# Mutational analysis of a minibinder against a CoA-binding domain-containing protein

The target was a bacterial CoA-binding domain-containing protein.

Target sequence: MGEAWGEVDTIRRVLALRGTWAVVGLSENPGRAAYGVAAFLRRHGVRIVPVHPDAPTVHGEQGYGSLADIPFPVDVVDVFRRSEAAGAVADEAVAIGAKAVWFQLGVVDEDAYARTTAAGLDMVMDRCPAIEWAANGPR

Starting binder: DEEDEYEGYEGNYELSPEEIRELEAYIRSRLPGISEEELAERMRIYTAYYPRYVRERILGRSPFFQ

Here is the predicted structure of the unmutated complex.
């Protein structure tokens, strides 16, 4: 059931960062969960940075083609990718020195979870920060 | 029912009233004692952003029953 992937203390710690979240898979398509969830995060004081090969501007925030292209520190890497591609994104998050990785609802890679946490990052998998915010978000 | 190689798992469609009732029952079973306010917020987010996830992963419906 993956309850360890969303331990409450980990969720609270990651949401308390607020900081800068690179949202991977975020485009201008309003039909995608990433579009609405990024707007939610922005309304709650999170700096969102769109990451998509097209490097679009989304919600008024400049996008980048990859995590490596972002010219400033990233606190959380938030992944809206198919599960088969998500592990490579987590590896990139480790490489750029992010503090946490968040795999969104439906994004699951147990091996990536194991290696990301072994590298010392906080990680949440198969959860949505908008869903968790009411109970576990910072005051 | 759209799948995007890069942008992940979602699509535009609406849950039926029965699916909404089933989702509510699921949330209550997973979070005993959830307040009505928190339940309503979770219902709003799931139904607005994740209808395909609910149908396929929470409720266990096959994609062959499109």
């Amino acid at each position: 059931m993956g309850e360890a992937w969303g331990e409450v203390d980990t969720i609270r710690r990651v949401l308390a960062l607020r900081g800068t979240w690179a949202v991977v898979g975020l485009s201008e398509n309003p039909g995608r969960a990433a579009y609405g969830v990024a707007a939610f995060l922005r309304r709650h004081g999170v700096r969102i940075v769109p990451v998509h090969p097209d490097a679009p501007t989304v919600h008024g925030e400049q996008g980048y083609g990859s995590l490596a292209d972002i010219p400033f520190p990233v606190d959380v890497v938030d992944v809206f990718r198919r599960s088969e591609a998500a592990g490579a994104v987590a590896d990139e998050a480790v490489a750029i020195g992010a503090k946490a990785v968040w795999f969104q609802l439906g994004v699951v890679d147990e091996d990536a979870y194991a290696r990301t946490t072994a590298a010392g990052l906080d990680m949440v998998m198969d959860r949505c920060p908008a869903i968790e915010w009411a109970a576990n978000g910072p005051r | 029912d759209e799948e995007d190689e890069y942008e992940g798992y979602e699509g535009n469609y609406e849950l039926s009233p029965e699916e909404i009732r089933e989702l509510e029952a699921y949330i209550r079973s997973r979070l005993p004692g959830i307040s009505e306010e928190e339940l309503a917020e979770r219902m709003r987010i799931y139904t607005a952003y994740y209808p395909r996830y609910v149908r396929e992963r929470i409720l266990g419906r096959s994609p062959f029953f499109q």

All structures and binding effects described here were computed, not measured.

## 1. Positions 1 and 50

The first step changed D to E at position 1 and Y to F at position 50. Binder D1 had no stable contact, while Y50 lay against target A33, L105, C128 and I131 and hydrogen-bonded to Q104. The variant was predicted to outperform the starting design and became the baseline.

E1 remained free, and F50 packed against target A33, Q104, L105 and C128. The pose shifted, and the salt bridge from binder E5 moved from target R82 to R32. Phenylalanine may suit this largely nonpolar patch because it has no hydroxyl to bury, although neither mutation was tested alone.

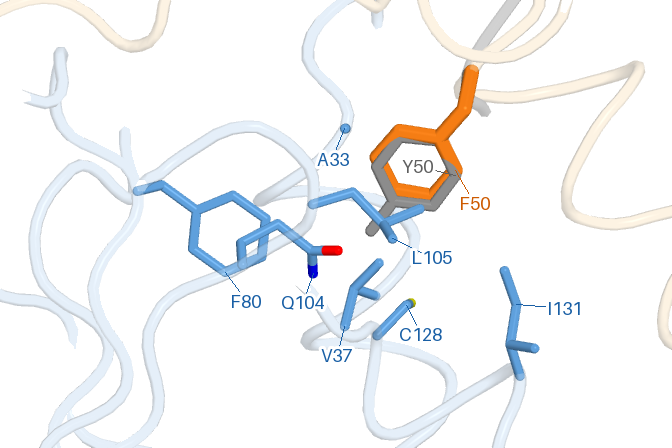
Y to F at position 50 near target A33, Q104, L105 and C128, with the old side chain gray, the new one orange and target residues blue. Throughout, dashed lines are the polar contacts of just the one model drawn; the description keeps to bonds found in a majority of the models.

## 2. Positions 4 and 46

This step changed D to Y at position 4 and Y to Q at position 46. Binder D4 touched target R81 and A85 and held R82 through a salt bridge and a backbone hydrogen bond; Y46 rested on target I131. Upon mutation, the complex was predicted to form more readily, and both changes entered the baseline.

In a shifted pose, Y4 lay against target G25, H52, P53 and R81, the site binder Y6 had occupied at the start. Q46 still touched I131, and binder Y9 and L31 reached target L105 and A135, respectively. Burying an aromatic ring plausibly outweighed the lost salt bridge, but the mutations' contributions could not be separated.

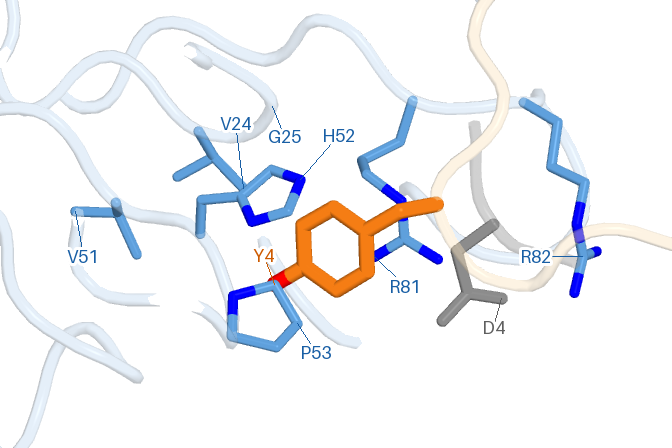
D to Y at position 4, with target G25, H52, P53 and R81.

## 3. Positions 3 and 57

The mutations were E to D at position 3 and R to Q at position 57. Binder E3 made a backbone hydrogen bond with target R81, and R57 formed a salt bridge with target D126, near the like-charged R127. Given these changes, much weaker binding was expected, and the baseline was kept.

No reliable pose emerged. Neutral glutamine cannot form the salt bridge, which may have contributed.

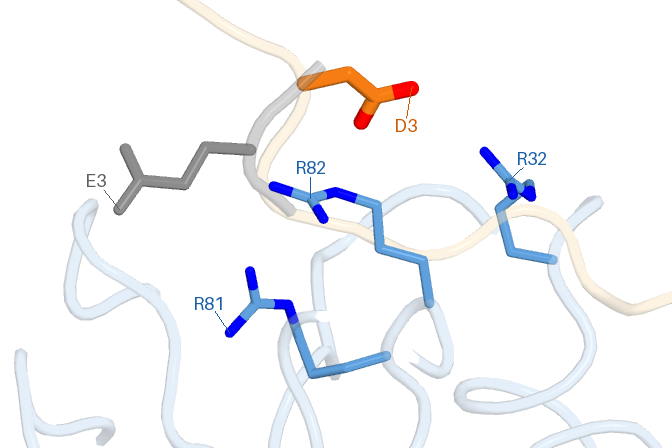
E to D at position 3, overlaid on the earlier pose beside target R32, R81 and R82.

## 4. Positions 3 and 50

Next came E to A at position 3 and F to T at position 50. Binder E3 had its backbone bond to target R81, and F50 sat among target A33, V37, Q104, L105 and C128. For this variant, predicted binding was far weaker than the baseline's, and it was discarded.

The binder could not be placed with confidence. Threonine is probably too small to fill the space left by the ring, though the alanine may also have mattered.

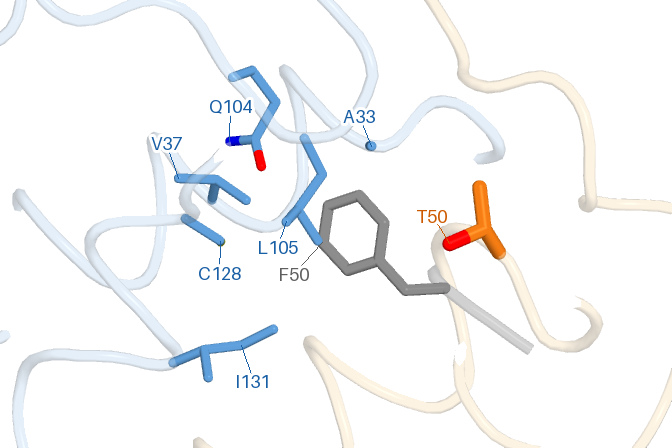
F to T at position 50, overlaid on the earlier pose among target A33, V37, Q104, L105 and C128.

## 5. Position 10

A single mutation changed E to Y at position 10. Binder E10 formed a salt bridge with target R32 and lay against A33, hydrogen-bonding to its backbone. The variant underperformed the baseline in predicted binding and was dropped.

Y10 only grazed R32, and binder Y6 lost its backbone bond to that residue. A carboxylate can accept a backbone hydrogen bond while pairing with arginine, a dual role that tyrosine apparently could not fill.

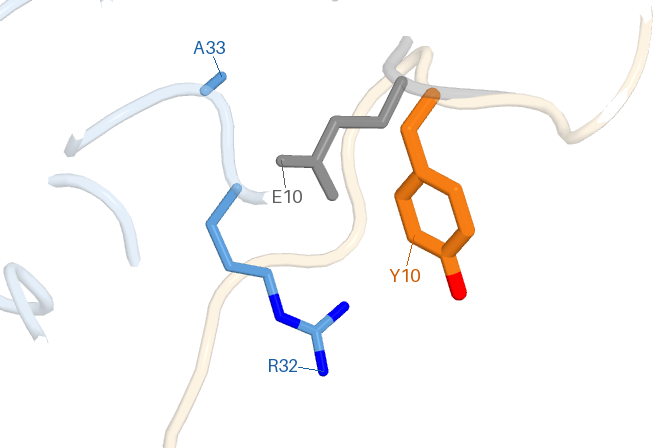
E to Y at position 10, with target R32 and A33.

## 6. Positions 2 and 46

This step changed E to R at position 2 and Q to V at position 46. Binder E2 only brushed target R82, and Q46 packed against target I131. With both in place, the modelled complex formed less readily, so the baseline stood.

R2 and V46 had the same partners as their predecessors. Binder Y6 gained packing against target A33 and L105, while binder E3 lost its bond to target R81. These contacts did not clearly explain the decline, although a positive charge near R82 could be unfavorable.

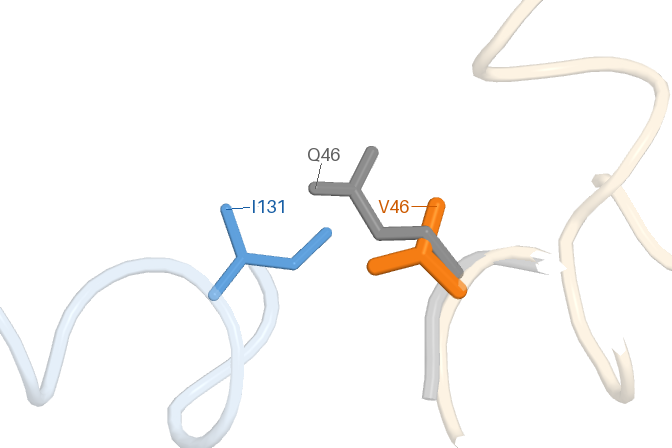
Q to V at position 46, with target I131.

## 7. Positions 41 and 53

The mutations were E to L at position 41 and Y to W at position 53. Binder E41 packed against target F40 and H44, with a salt bridge to R43 and a hydrogen bond to H44; Y53 lay on target L105 and I131. Sharply diminished binding was predicted, and neither mutation was retained.

No dependable complex was obtained. Leucine cannot make the glutamate's polar bonds, and tryptophan may have crowded its site; either could have been responsible.

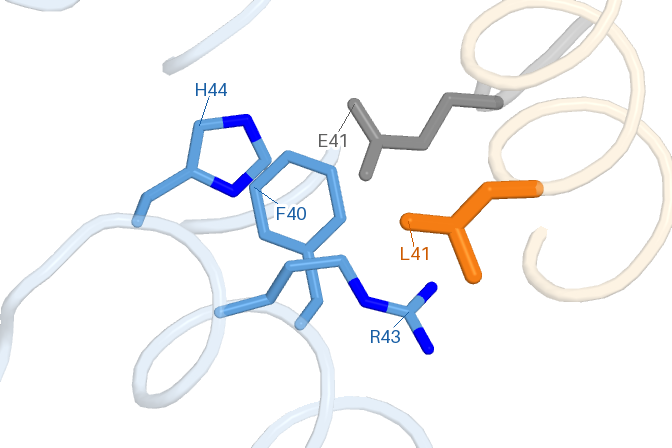
E to L at position 41, with target F40, R43 and H44.

## 8. Positions 7 and 50

This step paired E to D at position 7 with F to N at position 50. Binder E7 had marginal contact with target R32, whereas F50 filled the patch around target A33, V37 and L105. Binding was expected to be much weaker than the baseline's, and the pair was set aside.

The pose was again uncertain. As with threonine, a small polar residue at position 50 probably left the nonpolar surface poorly covered.

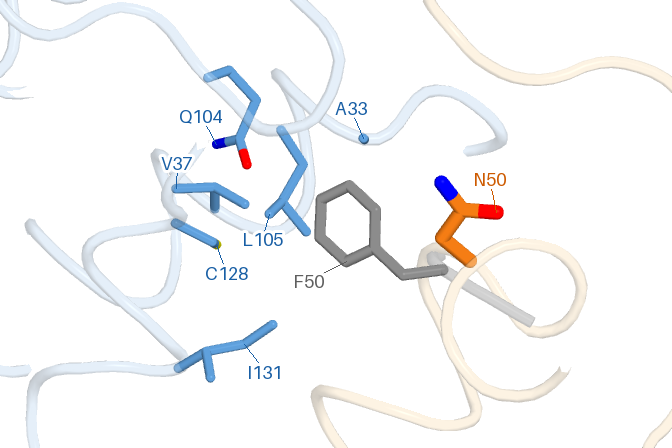
F to N at position 50, overlaid on the earlier pose among target A33, V37, Q104, L105 and C128.

## 9. Position 42

The only mutation was R to Q at position 42, where the binder's arginine scarcely reached target I131. This variant was predicted to outperform the baseline and replaced it.

Q42 hydrogen-bonded to the backbone of target A130 and packed against A134. Binder L31 also reached A134 and binder Y6 reached target A33, although binder E3 lost its bond to target R81. The shorter, neutral amide seemed to fit this target helix better than a long, charged side chain.

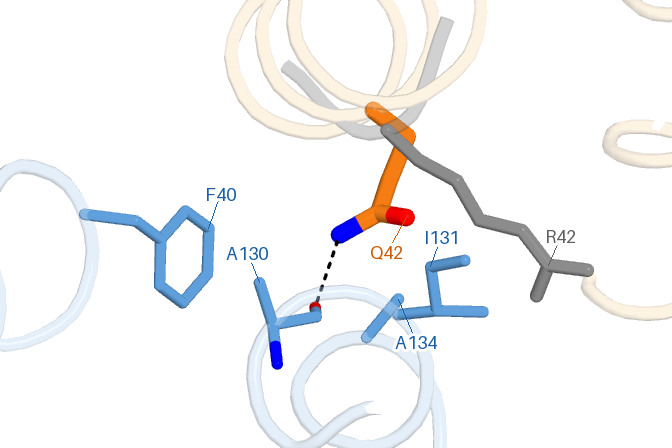
R to Q at position 42, with target A130, I131 and A134.

## 10. Positions 31 and 57

This step changed L to F at position 31 and R to P at position 57. Binder L31 covered target A134 and A135, and R57 paired with target D126. Upon mutation, the complex was predicted to form far less readily, leaving the baseline unchanged.

F31 touched only A135, and P57 had no lasting contact. Besides removing the salt bridge, proline may have distorted the binder's third helix.

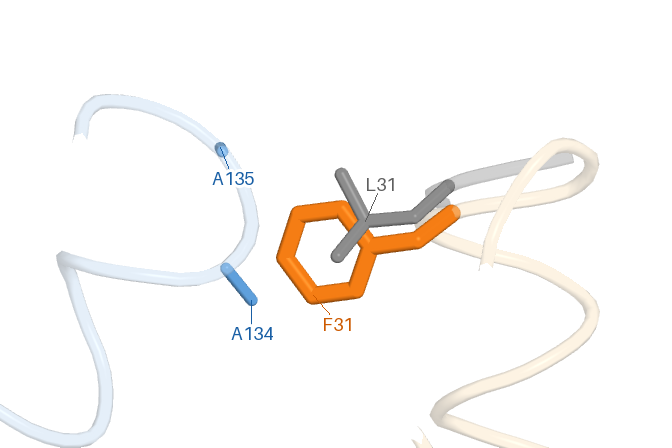
L to F at position 31, with target A134 and A135.

## 11. Position 7

Here E to D at position 7 was tested alone. Binder E7 made only glancing contact with target R32. Given this mutation, expected binding was essentially unaltered, and the baseline kept its glutamate.

D7 was equally peripheral. This tolerance suggested that the asparagine at position 50 had caused the loss in step 8.

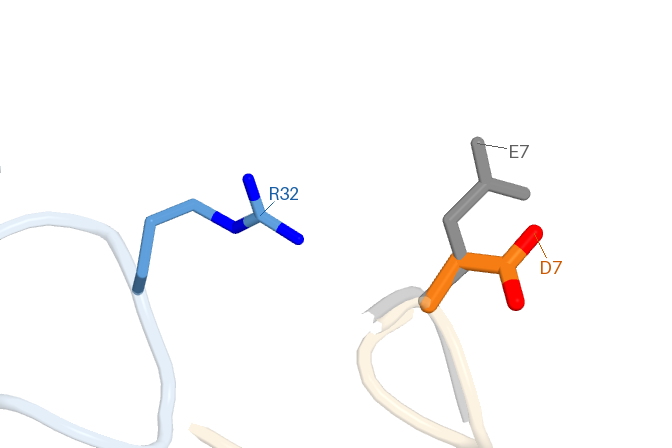
E to D at position 7, with target R32.

## 12. Positions 42 and 50

The mutations were Q to Y at position 42 and F to Y at position 50. Binder Q42 engaged target A130 and A134, while F50 contacted target A33, V37, Q104, L105 and C128. For this variant, computed binding fell far below the baseline's, and it was not pursued.

Y42 bonded to the backbone of target I131 instead of A130 and packed against I131 and A134. Y50 regained the hydrogen bond to Q104 but lost V37. Elsewhere, binder Y4 lost its backbone bond to target R81, and binder Y6 and L31 lost some packing. The bulkier residues may have displaced their neighbors, but their effects were not separated.

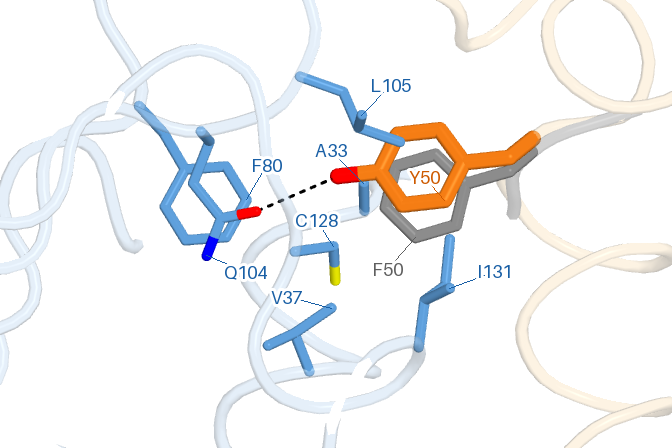
F to Y at position 50, with target A33, V37, Q104, L105 and C128.

## 13. Positions 10 and 41

This step changed E to D at position 10 and E to M at position 41. Binder E10 bonded to target R32 and A33; E41 lay on target F40 and bonded to R43 and H44. The variant was predicted to underperform the baseline and was not adopted.

D10 made no stable contact, suggesting that the right charge was insufficient without glutamate's reach. M41 packed against F40 and R43 but lacked the polar bonds. Either loss could have contributed.

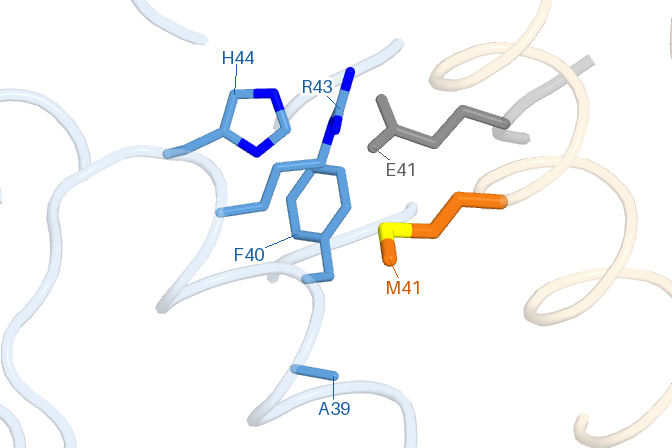
E to M at position 41, with target F40, R43 and H44.

## 14. Position 57

A single mutation changed R to E at position 57, where the binder's arginine paired with target D126 near R127. Upon this charge reversal, the modelled complex formed less readily, and the baseline was retained.

E57 engaged neither residue. Binder E5 also exchanged its salt bridge to target R32 for a hydrogen bond to H52. Attraction to D126 apparently mattered more than any repulsion from R127, consistent with steps 3 and 10.

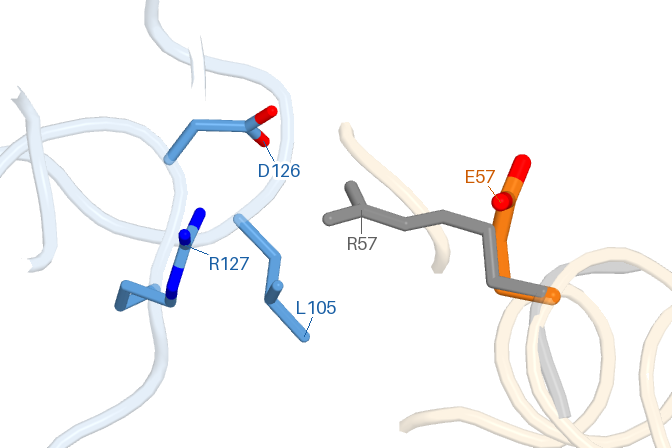
R to E at position 57, with target L105, D126 and R127.

## 15. Positions 6 and 49

The mutations were Y to M at position 6 and Y to G at position 49. Binder Y6 packed against target A33, F80, R81, Q104, L105 and V107, with backbone-mediated hydrogen bonds to R32 and L105. Binder Y49 covered target G31, R32, A33 and G36 and bonded to the backbone of P30. Given these changes, greatly diminished binding was expected, and the baseline stayed.

No credible pose was found. Removing both rings probably stripped away much of the buried surface, and glycine may also have loosened the binder's second helix.

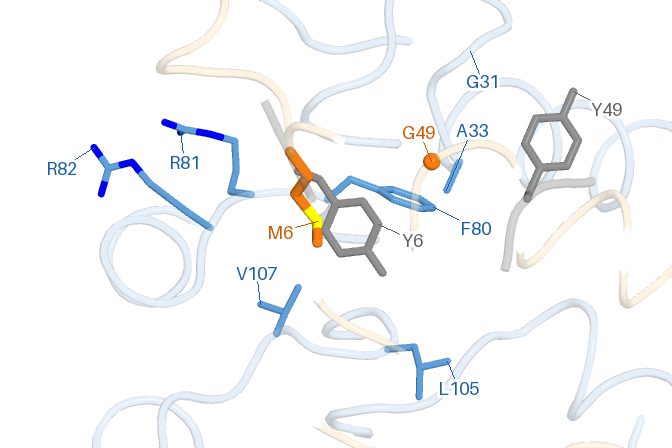
Y to M at position 6 and Y to G at position 49, with target G31, A33, F80, R81, L105 and V107.

## 16. Positions 42 and 49

This step combined Q to Y at position 42 with Y to V at position 49. Binder Q42 contacted target A130 and A134, and Y49 spanned target P30 to A33 and G36. Predicted binding was far weaker than the baseline's, so the variant was rejected.

Y42 repeated its contacts from step 12, while V49 reached only A33. Valine seemed too short to cover this glycine-containing surface, although Y42, common to both variants, may have shared responsibility.

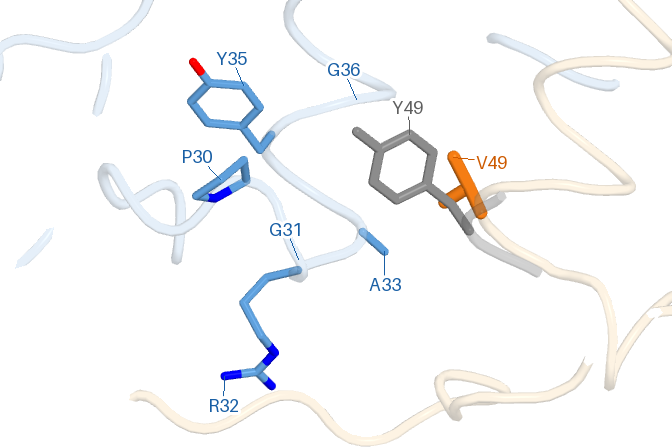
Y to V at position 49, with target P30, G31, R32, A33 and G36.

## 17. Positions 10 and 57

The mutations were E to Q at position 10 and R to G at position 57. Binder E10 and R57 formed salt bridges with target R32 and D126, respectively. The variant was predicted to underperform the baseline by a wide margin and was not kept.

The pose shifted, with Q10 just skimming target G31 and G57 making no steady contact. Binder Y6 and E41 lost hydrogen bonds to target R32 and H44, respectively. Removing both charged anchors probably let the interface slip.

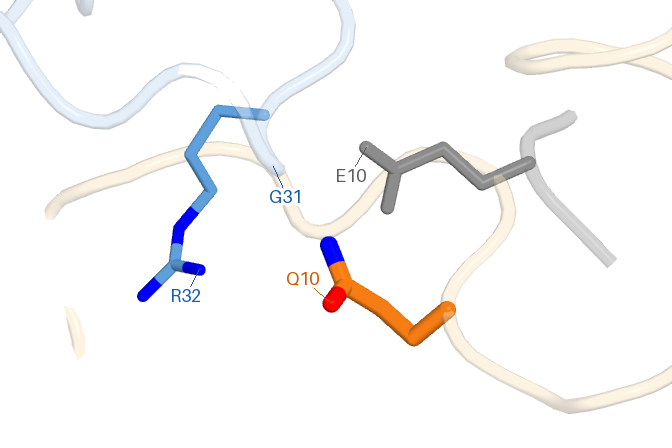
E to Q at position 10 near target G31 and R32, with the old binder overlaid on the new pose.

## Final design

The best design came from step 9 and carried E1, Y4, Q42, Q46 and F50. Its modelled interface was confident, and its predicted binding was far better than the starting design's.

Final binder: EEEYEYEGYEGNYELSPEEIRELEAYIRSRLPGISEEELAEQMRIQTAYFPRYVRERILGRSPFFQ

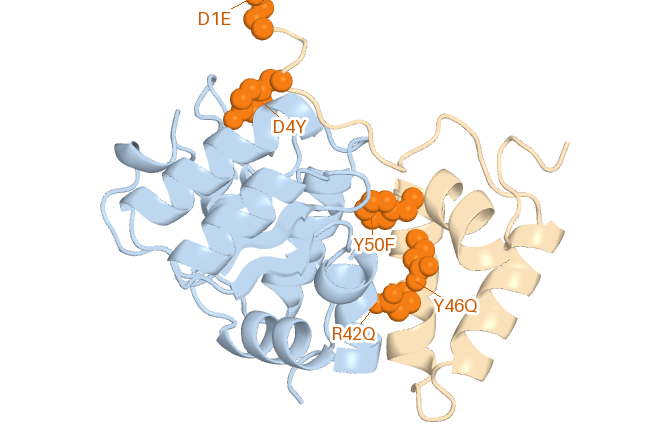
The final complex, with the target pale blue, the binder pale orange and side chains that differ from the start as orange spheres.

## What the predictions favored

The predictions favored an aromatic core: binder Y4 against target H52 and P53, Y6 against target F80 and L105, Y49 over target G31 to A33, and F50 against target A33, V37 and C128. Binder Y53 and L31 added packing against target I131 and A135, respectively. Evidence for these positions came from combined mutations and modelled contacts.

Single mutations supported a glutamate at binder position 10 for target R32 and A33, an arginine at 57 for target D126, and a glutamine at 42 for the target A130 backbone. Glutamate at binder position 41, facing target R43 and H44, had less direct support, and position 7 accepted either acid.

The predictions argued against small side chains at binder positions 49 and 50, shortening or neutralizing E10, and removing the positive charge at 57. They also disfavored arginine at 42 and, less certainly, tyrosine at 42 or nonpolar replacements at 41.